Biochemist: The target is a YokE-like PH domain-containing protein from Nitrososphaeria, possibly just one domain of it, and the binder is a 69-residue minibinder.

Target sequence: MPLRDFLVPEEQVKYICRRDIEYANKKYDLFITNKRIVLYRESGIFNKSEDVVCEKIERLQGLEYKEKGGLLNLAKISINGGIKLDIKGPSKEVRNMFKILECLINSK

Starting binder: SEVKFEQDLGGGVTIRVYPDMNIREIERTRRRIKRVIRTMRLSRQQWHQLMLVGALLAQAVEEMRRAAQ

Modelled complex:
């Protein structure tokens, strides 16, 4: 029952980043809650398609942050859990993700 | 049936999700959420919550369709 795992009690959004996040060479919206990370993408003009990737905070094992530097001020975060999420974006957004996820991992 | 999510947005508009919804009901709710986000003046928290709910409902539909194969 997919709705059984839908919105656990007291789930709160901690971070949102739209459009500037790249995962698997595509642009996604990213949400971080106190319970999970959600990547969401809607594509297509006439035949809409959607991609959703979720990973629970409780399954995360580690985080890696790498500043790519250069003229574009880009960075990468690698989120290791049940699946591995390699997320790229502007350094400011990726730094914010890292700080928030580190806080959530350390308080579980 | 218990409500899994309920958010009153004012103006007589409330978004509800129930645990026993079928695919058709979920898709109707998703379309309503997209319309609300596009057309209503929402607080940051309301906007954040509805965006998250919409994404999670999309995942639920995908899982339900895969299970029906």
């Amino acid at each position: 029952m997919p709705l059984r795992d839908f919105l656990v009690p007291e789930e709160q959004v901690k971070y949102i980043c739209r459009r500037d996040i790249e995962y698997a060479n595509k642009k996604y919206d990213l949400f971080i809650t106190n319970k999970r990370i959600v990547l969401y993408r809607e594509s297509g003009i006439f035949n809409k398609s959607e991609d959703v990737v979720c990973e629970k905070i409780e399954r995360l094992q580690g985080l890696e942050y790498k500043e790519k530097g250069g003229l574009l001020n880009l960075a990468k975060i690698s989120i290791n859990g049940g699946i591995k999420l390699d997320i790229k974006g502007p350094s400011k957004e990726v730094r914010n993700m890292f700080k928030i996820l580190e806080c959530l991992i350390n308080s579980k | 049936s218990e409500v899994k999510f309920e958010q009153d947005l004012g103006g007589g508009v409330t978004i509800r999700v129930y645990p026993d919804m079928n695919i058709r009901e979920i898709e109707r709710t998703r379309r309503r959420i997209k319309r609300v986000i596009r057309t209503m003046r929402l607080s940051r928290q309301q906007w954040h919550q509805l965006m998250l709910v919409g994404a999670l409902l999309a995942q639920a539909v995908e899982e339900m369709r895969r299970a029906a194969q």

Where do they meet?

Structural biologist: The site spans a face of the target's strands and the helical and loop residues near its N-terminus, mixing hydrophobic and charged side chains. All the structures and outcomes here are predicted, and none is measured.

Biochemist: Take tryptophan 47 to methionine with glutamine 59 to methionine, both in the binder's second helix.

Structural biologist: Trp47 lies against target Ile16 and Arg18, and Gln59 against target Val52 and Cys54. Predicted affinity is about the same, so the starting design remains the current lead. Met47 only grazes Arg18, but Met59 adds target Phe6 and binder Met51 reaches Ile16 and Arg18, which may compensate.

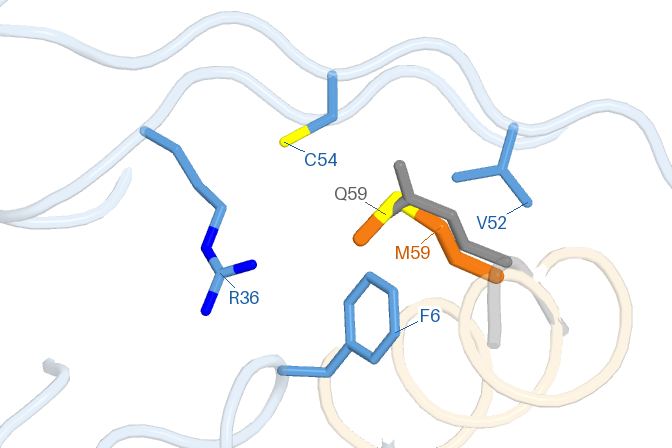
Glutamine 59 to methionine, old side chain gray and new orange, with target Phe6, Arg36, Val52 and Cys54 in blue. The close-ups each come from a single predicted structure, whose polar contacts are dashed; the text follows the consensus of the predictions, so the two can differ.

Biochemist: What about tryptophan 47 to glutamine alone?

Structural biologist: Replacing that same ring over target Ile16 and Arg18 is expected to reduce affinity. The binder cannot be placed reliably, but perhaps glutamine offers neither enough hydrophobic surface nor a charge to pair with Arg18.

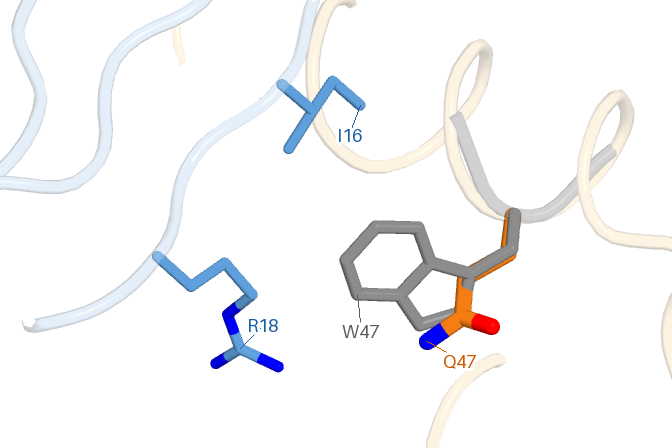
Tryptophan 47 to glutamine, overlaid on the earlier pose, with target Ile16 and Arg18.

Biochemist: Leucine 56 to tryptophan with glutamate 63 to methionine?

Structural biologist: In the second helix, Leu56 contacts target Phe6, Leu7 and Arg36, and Glu63 meets target Pro2. Predicted affinity is far lower, and no dependable pose emerges. Tryptophan may be too bulky here, though either edit could be responsible.

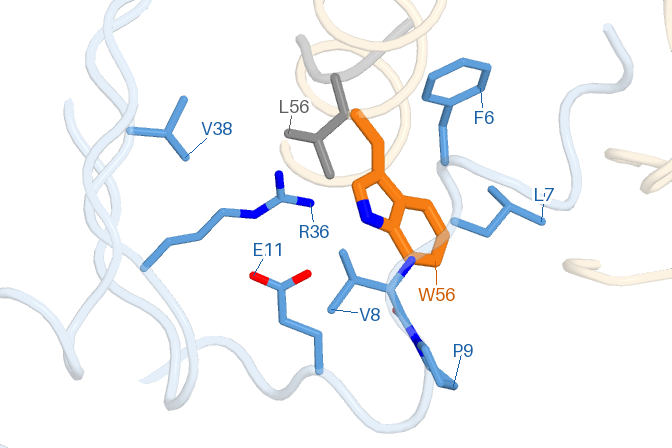
Leucine 56 to tryptophan, near target Phe6, Leu7, Arg36 and Val38.

Biochemist: Lysine 4 to histidine with leucine 52 to tyrosine?

Structural biologist: Lys4, in the first strand, touches target Phe6. Leu52, in the second helix, sits among target Leu7, Val13, Phe31 and Thr33. By the model, this variant is far less likely to bind. Its placement is uncertain; tyrosine might crowd that largely hydrophobic patch, but the edits aren't separated.

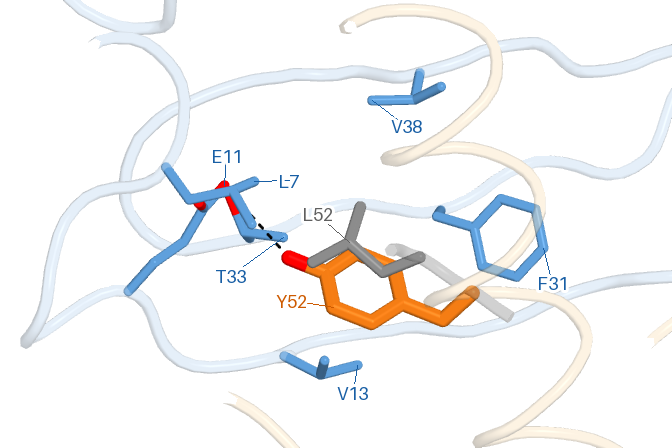
Leucine 52 to tyrosine, among target Leu7, Val13, Phe31 and Thr33.

Biochemist: Histidine 48 to alanine?

Structural biologist: His48, in the second helix, rests on target Val13 and Ile16. The edit is expected to enhance affinity, and this variant becomes the current lead. Ala48 keeps Val13, while binder Gln49 gains hydrogen bonds to the backbone of target Glu11 and Val13. A smaller side chain plausibly lets the helix settle against that loop.

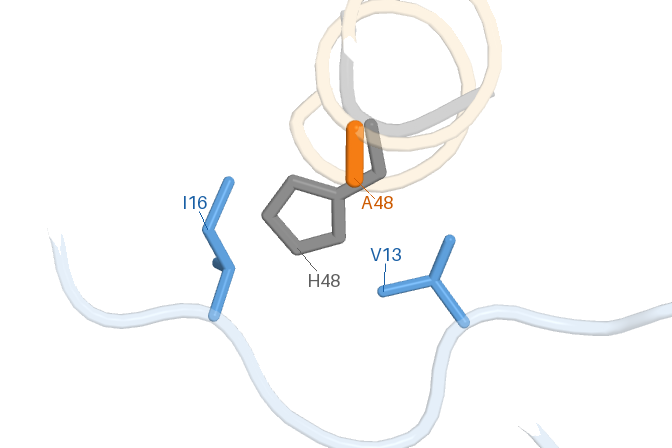
Histidine 48 to alanine, beside target Val13 and Ile16.

Biochemist: How about leucine 56 to isoleucine with methionine 64 to leucine?

Structural biologist: Leu56 now contacts target Leu7 and Arg36, and Met64, farther along the helix, meets target Pro2. Predicted affinity is lower. Ile56 keeps its partners and adds target Phe6, whereas Leu64 only brushes target Met1. Losing Pro2 could matter, as could isoleucine's weaker preference for helices.

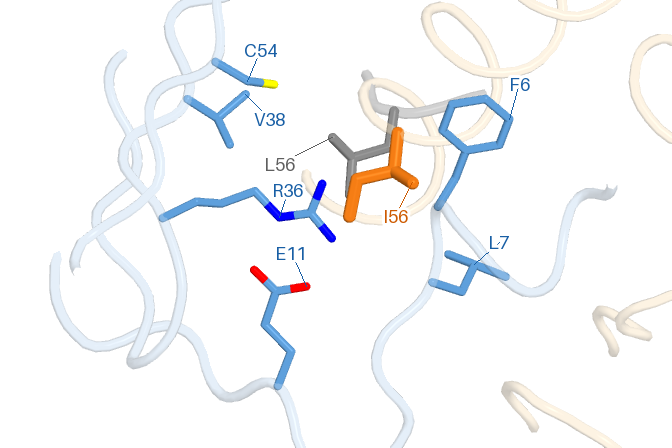
Leucine 56 to isoleucine, near target Phe6, Leu7 and Arg36.

Biochemist: Valine 17 to proline?

Structural biologist: Val17, in the second strand, leans on target Leu7. The model makes this variant less likely to bind. Pro17 only skims target Leu3, and binder Gln49 loses its hydrogen bond to target Val13. Binder Pro19 and Asp20 gain polar contacts with target Leu3 and Arg4, but proline lacks a backbone NH and may distort the strand.

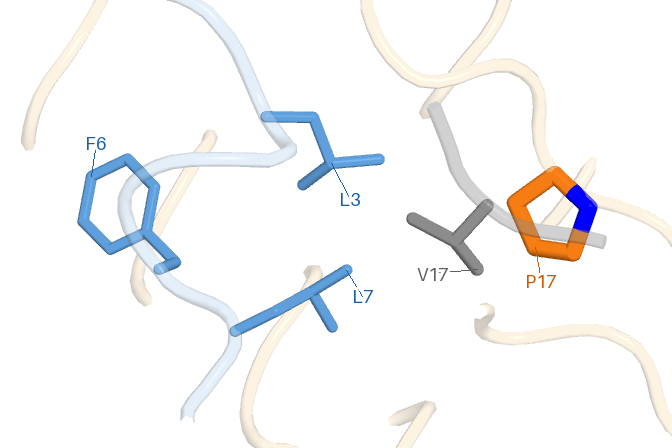
Valine 17 to proline, with target Leu3, Phe6 and Leu7.

Biochemist: Proline 19 to alanine with arginine 30 to lysine?

Structural biologist: Pro19, in a loop, grazes target Leu3, and Arg30, in the first helix, forms a salt bridge with target Glu50. Predicted affinity is higher, so both edits join the current lead. Lys30 keeps the bridge, Ala19 makes a backbone hydrogen bond with Leu3, and binder Lys4 bonds to the backbone of target Arg4. A freer loop may help, though neither edit can take sole credit.

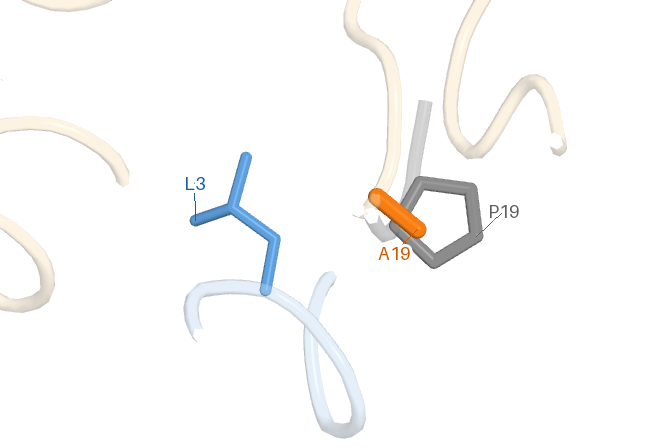
Proline 19 to alanine, beside target Leu3.

Biochemist: Valine 53 to asparagine?

Structural biologist: Val53, in the second helix, lies against target Phe6. This edit is expected to reduce affinity greatly. Asn53 loses Phe6 and hardly reaches target Leu7, while binder Lys4 loses target Arg4 and Phe6. A polar amide probably suits these hydrophobic surroundings poorly.

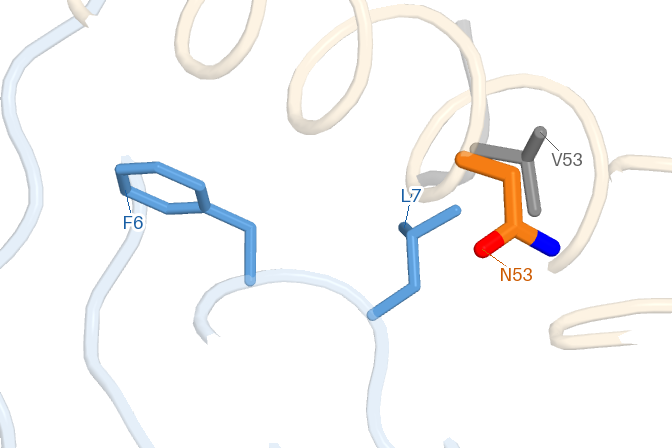
Valine 53 to asparagine, with target Phe6 and Leu7.

Biochemist: Methionine 51 to glutamate with leucine 57 to phenylalanine?

Structural biologist: On the same helix, Met51 covers target Ile16, Arg18 and Phe31, and Leu57 touches target Phe6. Binding is far less likely, by the model, with no trustworthy pose to explain it. Burying a charge near Phe31 could be costly, as could the larger side chain at 57.

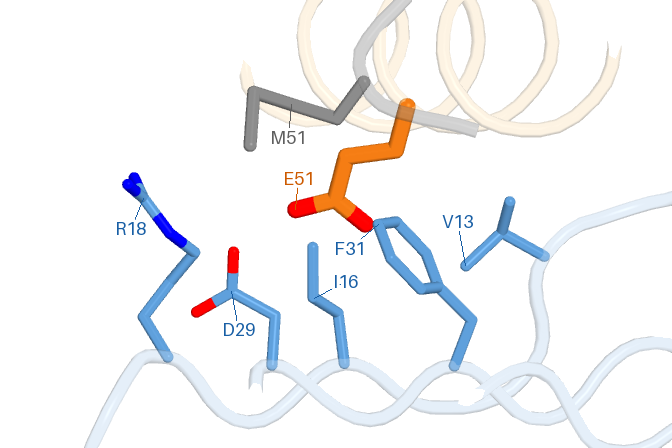
Methionine 51 to glutamate, overlaid on the earlier pose, with target Ile16, Arg18, Asp29 and Phe31.

Biochemist: Isoleucine 26 to threonine with alanine 55 to leucine?

Structural biologist: Ile26, in the first helix, contacts target Leu3, and Ala55, in the second, meets target Tyr40. Predicted affinity is much lower. Thr26 scarcely reaches Leu3, Leu55 adds target Phe31, and the binder shifts. Extra bulk may displace the helix, or threonine may loosen the hold on Leu3.

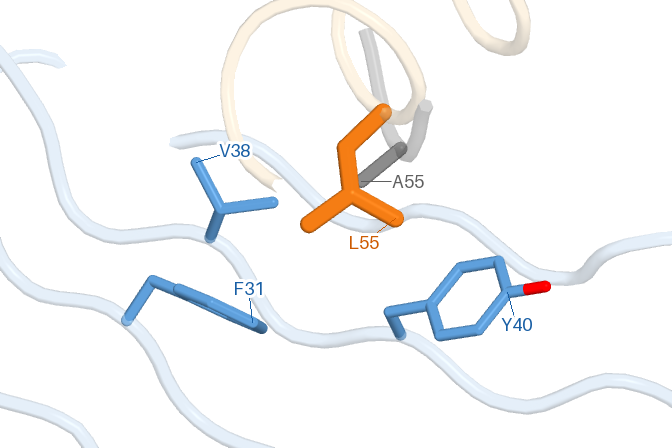
Alanine 55 to leucine, near target Phe31, Val38 and Tyr40.

Biochemist: Lysine 4 to tyrosine with glutamine 49 to alanine?

Structural biologist: Lys4 bonds to the backbone of target Arg4 and touches Phe6. Gln49, in the second helix, now only skirts target Glu11, Gln12 and Val13. The pair is expected to reduce affinity. Tyr4 moves to target Leu7, Val8 and Pro9, Ala49 makes no lasting contact, and binder Val17 and Val53 lose Phe6. Those losses may outweigh the new packing.

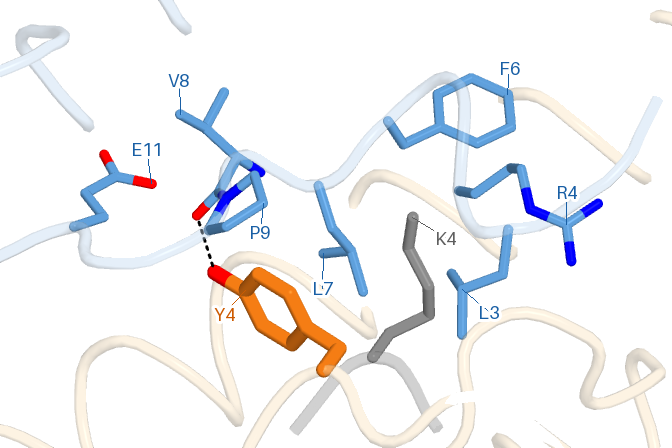
Lysine 4 to tyrosine, with target Arg4, Phe6, Leu7, Val8 and Pro9.

Biochemist: Glycine 54 to histidine?

Structural biologist: Gly54, in the second helix, has no consistent target partner. This variant is more likely to bind, by the model, and becomes the current lead. His54 lightly touches target Tyr40 and Glu50, and binder Leu56 gains target Val38. Those gains are modest, so replacing flexible glycine may mainly steady the helix.

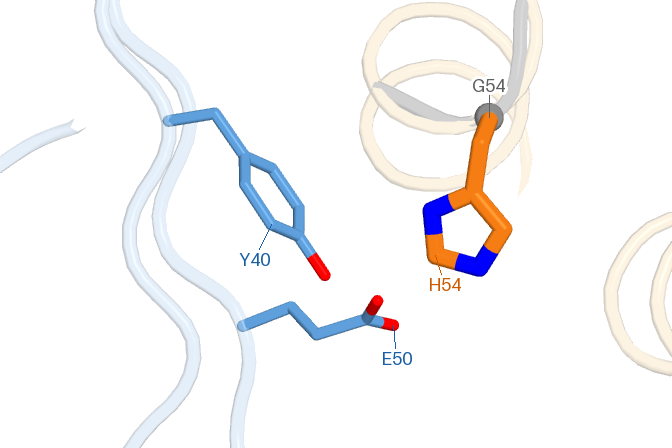
Glycine 54 to histidine, near target Tyr40 and Glu50.

Biochemist: Threonine 14 to valine with tryptophan 47 to glutamate?

Structural biologist: Thr14, in the second strand, makes no regular target contact, while Trp47 still covers target Ile16 and Arg18. Predicted affinity is essentially unchanged, and neither edit is kept. Val14 also lacks a partner, but Glu47 forms a salt bridge with Arg18, which may offset the lost ring.

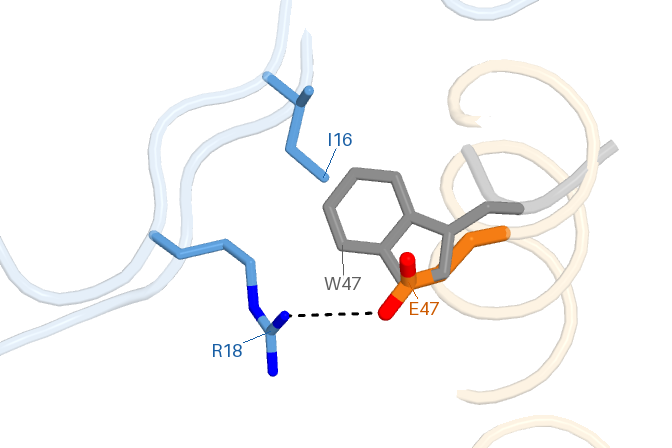
Tryptophan 47 to glutamate, beside target Ile16 and Arg18.

Biochemist: Lysine 34 to histidine?

Structural biologist: Lys34, in the first helix, has a salt bridge to target Glu42. Expected affinity stays about level, so the current lead stands. His34 makes no persistent contact, suggesting that the bridge contributes little.

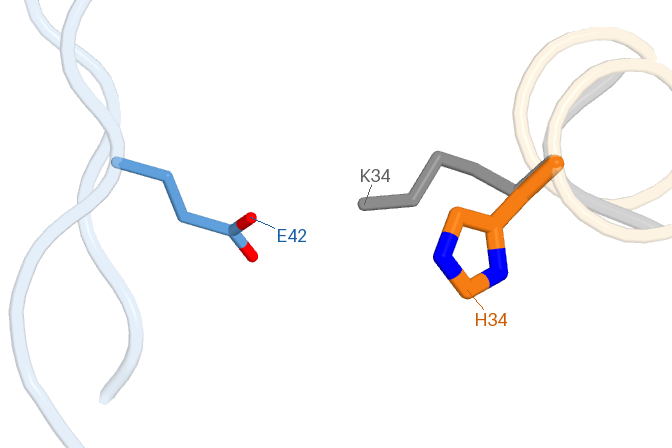
Lysine 34 to histidine, with target Glu42.

Biochemist: Lysine 4 to leucine with glutamate 62 to asparagine?

Structural biologist: Lys4 still engages target Arg4 and Phe6, while Glu62, in the second helix, has no stable partner. Together the edits are expected to enhance affinity, and both enter the current lead. Leu4 nestles against target Leu3, Arg4 and Leu7, Asn62 hydrogen-bonds to the backbone of target Glu50, and binder Glu2 gains a salt bridge with Arg4. Binder Ala19 loses its backbone bond, but either edit's gains might outweigh that.

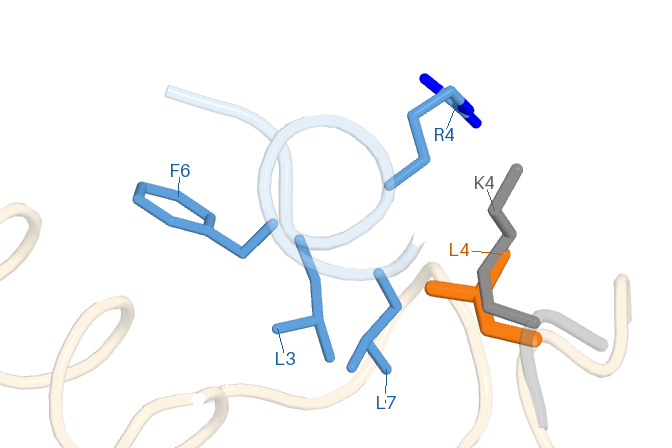
Lysine 4 to leucine, among target Leu3, Arg4, Phe6 and Leu7.

Biochemist: Leucine 52 to asparagine?

Structural biologist: Leu52 now contacts target Glu11, Val13, Phe31, Thr33 and Val38. Predicted affinity is lower. Asn52 retains only Val13 and Phe31, probably because a small polar side chain fills this patch less well.

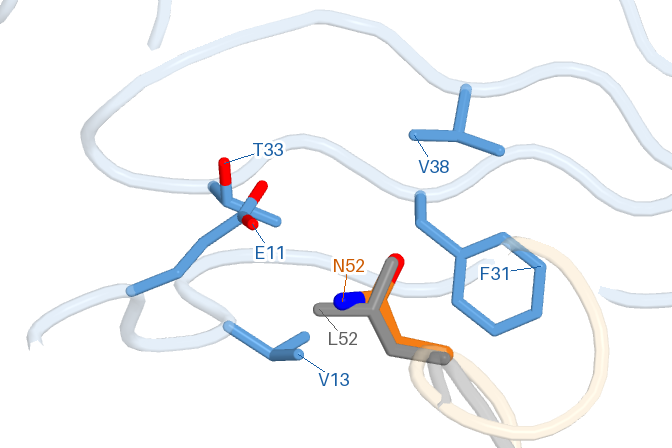
Leucine 52 to asparagine, among target Glu11, Val13, Phe31, Thr33 and Val38.

Biochemist: Glutamate 2 to tryptophan with alanine 48 to phenylalanine?

Structural biologist: Glu2, in the binder's opening loop, pairs with target Arg4, and Ala48 touches target Val13. The model rates this variant less likely to bind. Trp2 loses the salt bridge, and Phe48 reaches target Ile16 as binder Met51 loses it. The missing charge, crowding at 48, or both could be the cause.

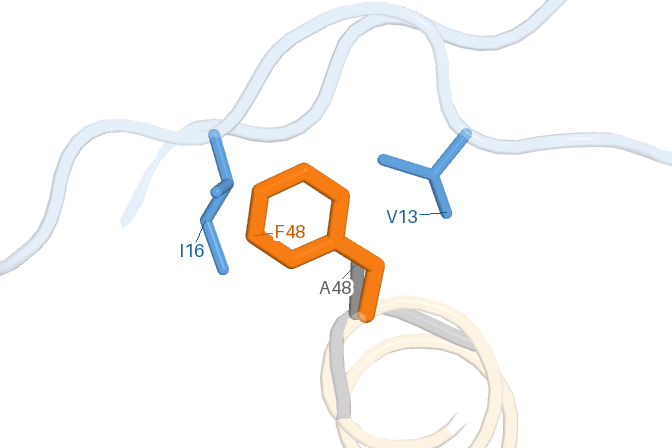
Alanine 48 to phenylalanine, beside target Val13 and Ile16.

Biochemist: Which design ranks best overall?

Structural biologist: The one carrying Leu4, Ala19, Lys30, Ala48, His54 and Asn62, whose predicted affinity is far higher than the starting binder's and whose interface is confidently modelled.

Its sequence: SEVLFEQDLGGGVTIRVYADMNIREIERTKRRIKRVIRTMRLSRQQWAQLMLVHALLAQAVNEMRRAAQ

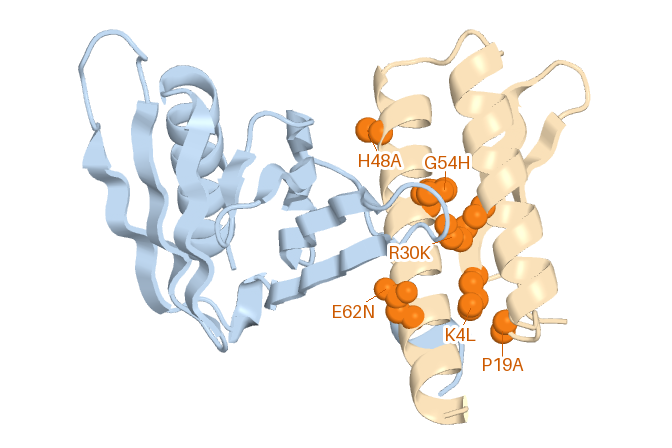
The final complex, target pale blue and binder pale orange, with side chains that differ from the start as orange spheres.

Biochemist: So what does this target want from a binder?

Structural biologist: The predictions favor a hydrophobic face on the binder's second helix: Met51 and Leu52 around target Phe31, Leu56 against target Leu7, Arg36 and Val38, and nonpolar Val53 alongside. They prefer small alanine at 48 and histidine over glycine at 54. In the best design, binder Leu4, Val17 and Ile26 cover the patch around target Leu3 and Leu7, binder Gln49 and Asn62 bond to the target's backbone, and binder Glu2 and Lys30 pair with target Arg4 and Glu50.

Binder position 34 seems not to need its salt bridge, and 47 accepts methionine or glutamate in paired variants, though glutamine alone fares worse. The predictions disfavor asparagine at 52 or 53 and proline at 17. Less certainly, since those edits come in pairs, they also disfavor a negative charge at 51 and added bulk at 48, 52, 55 or 56.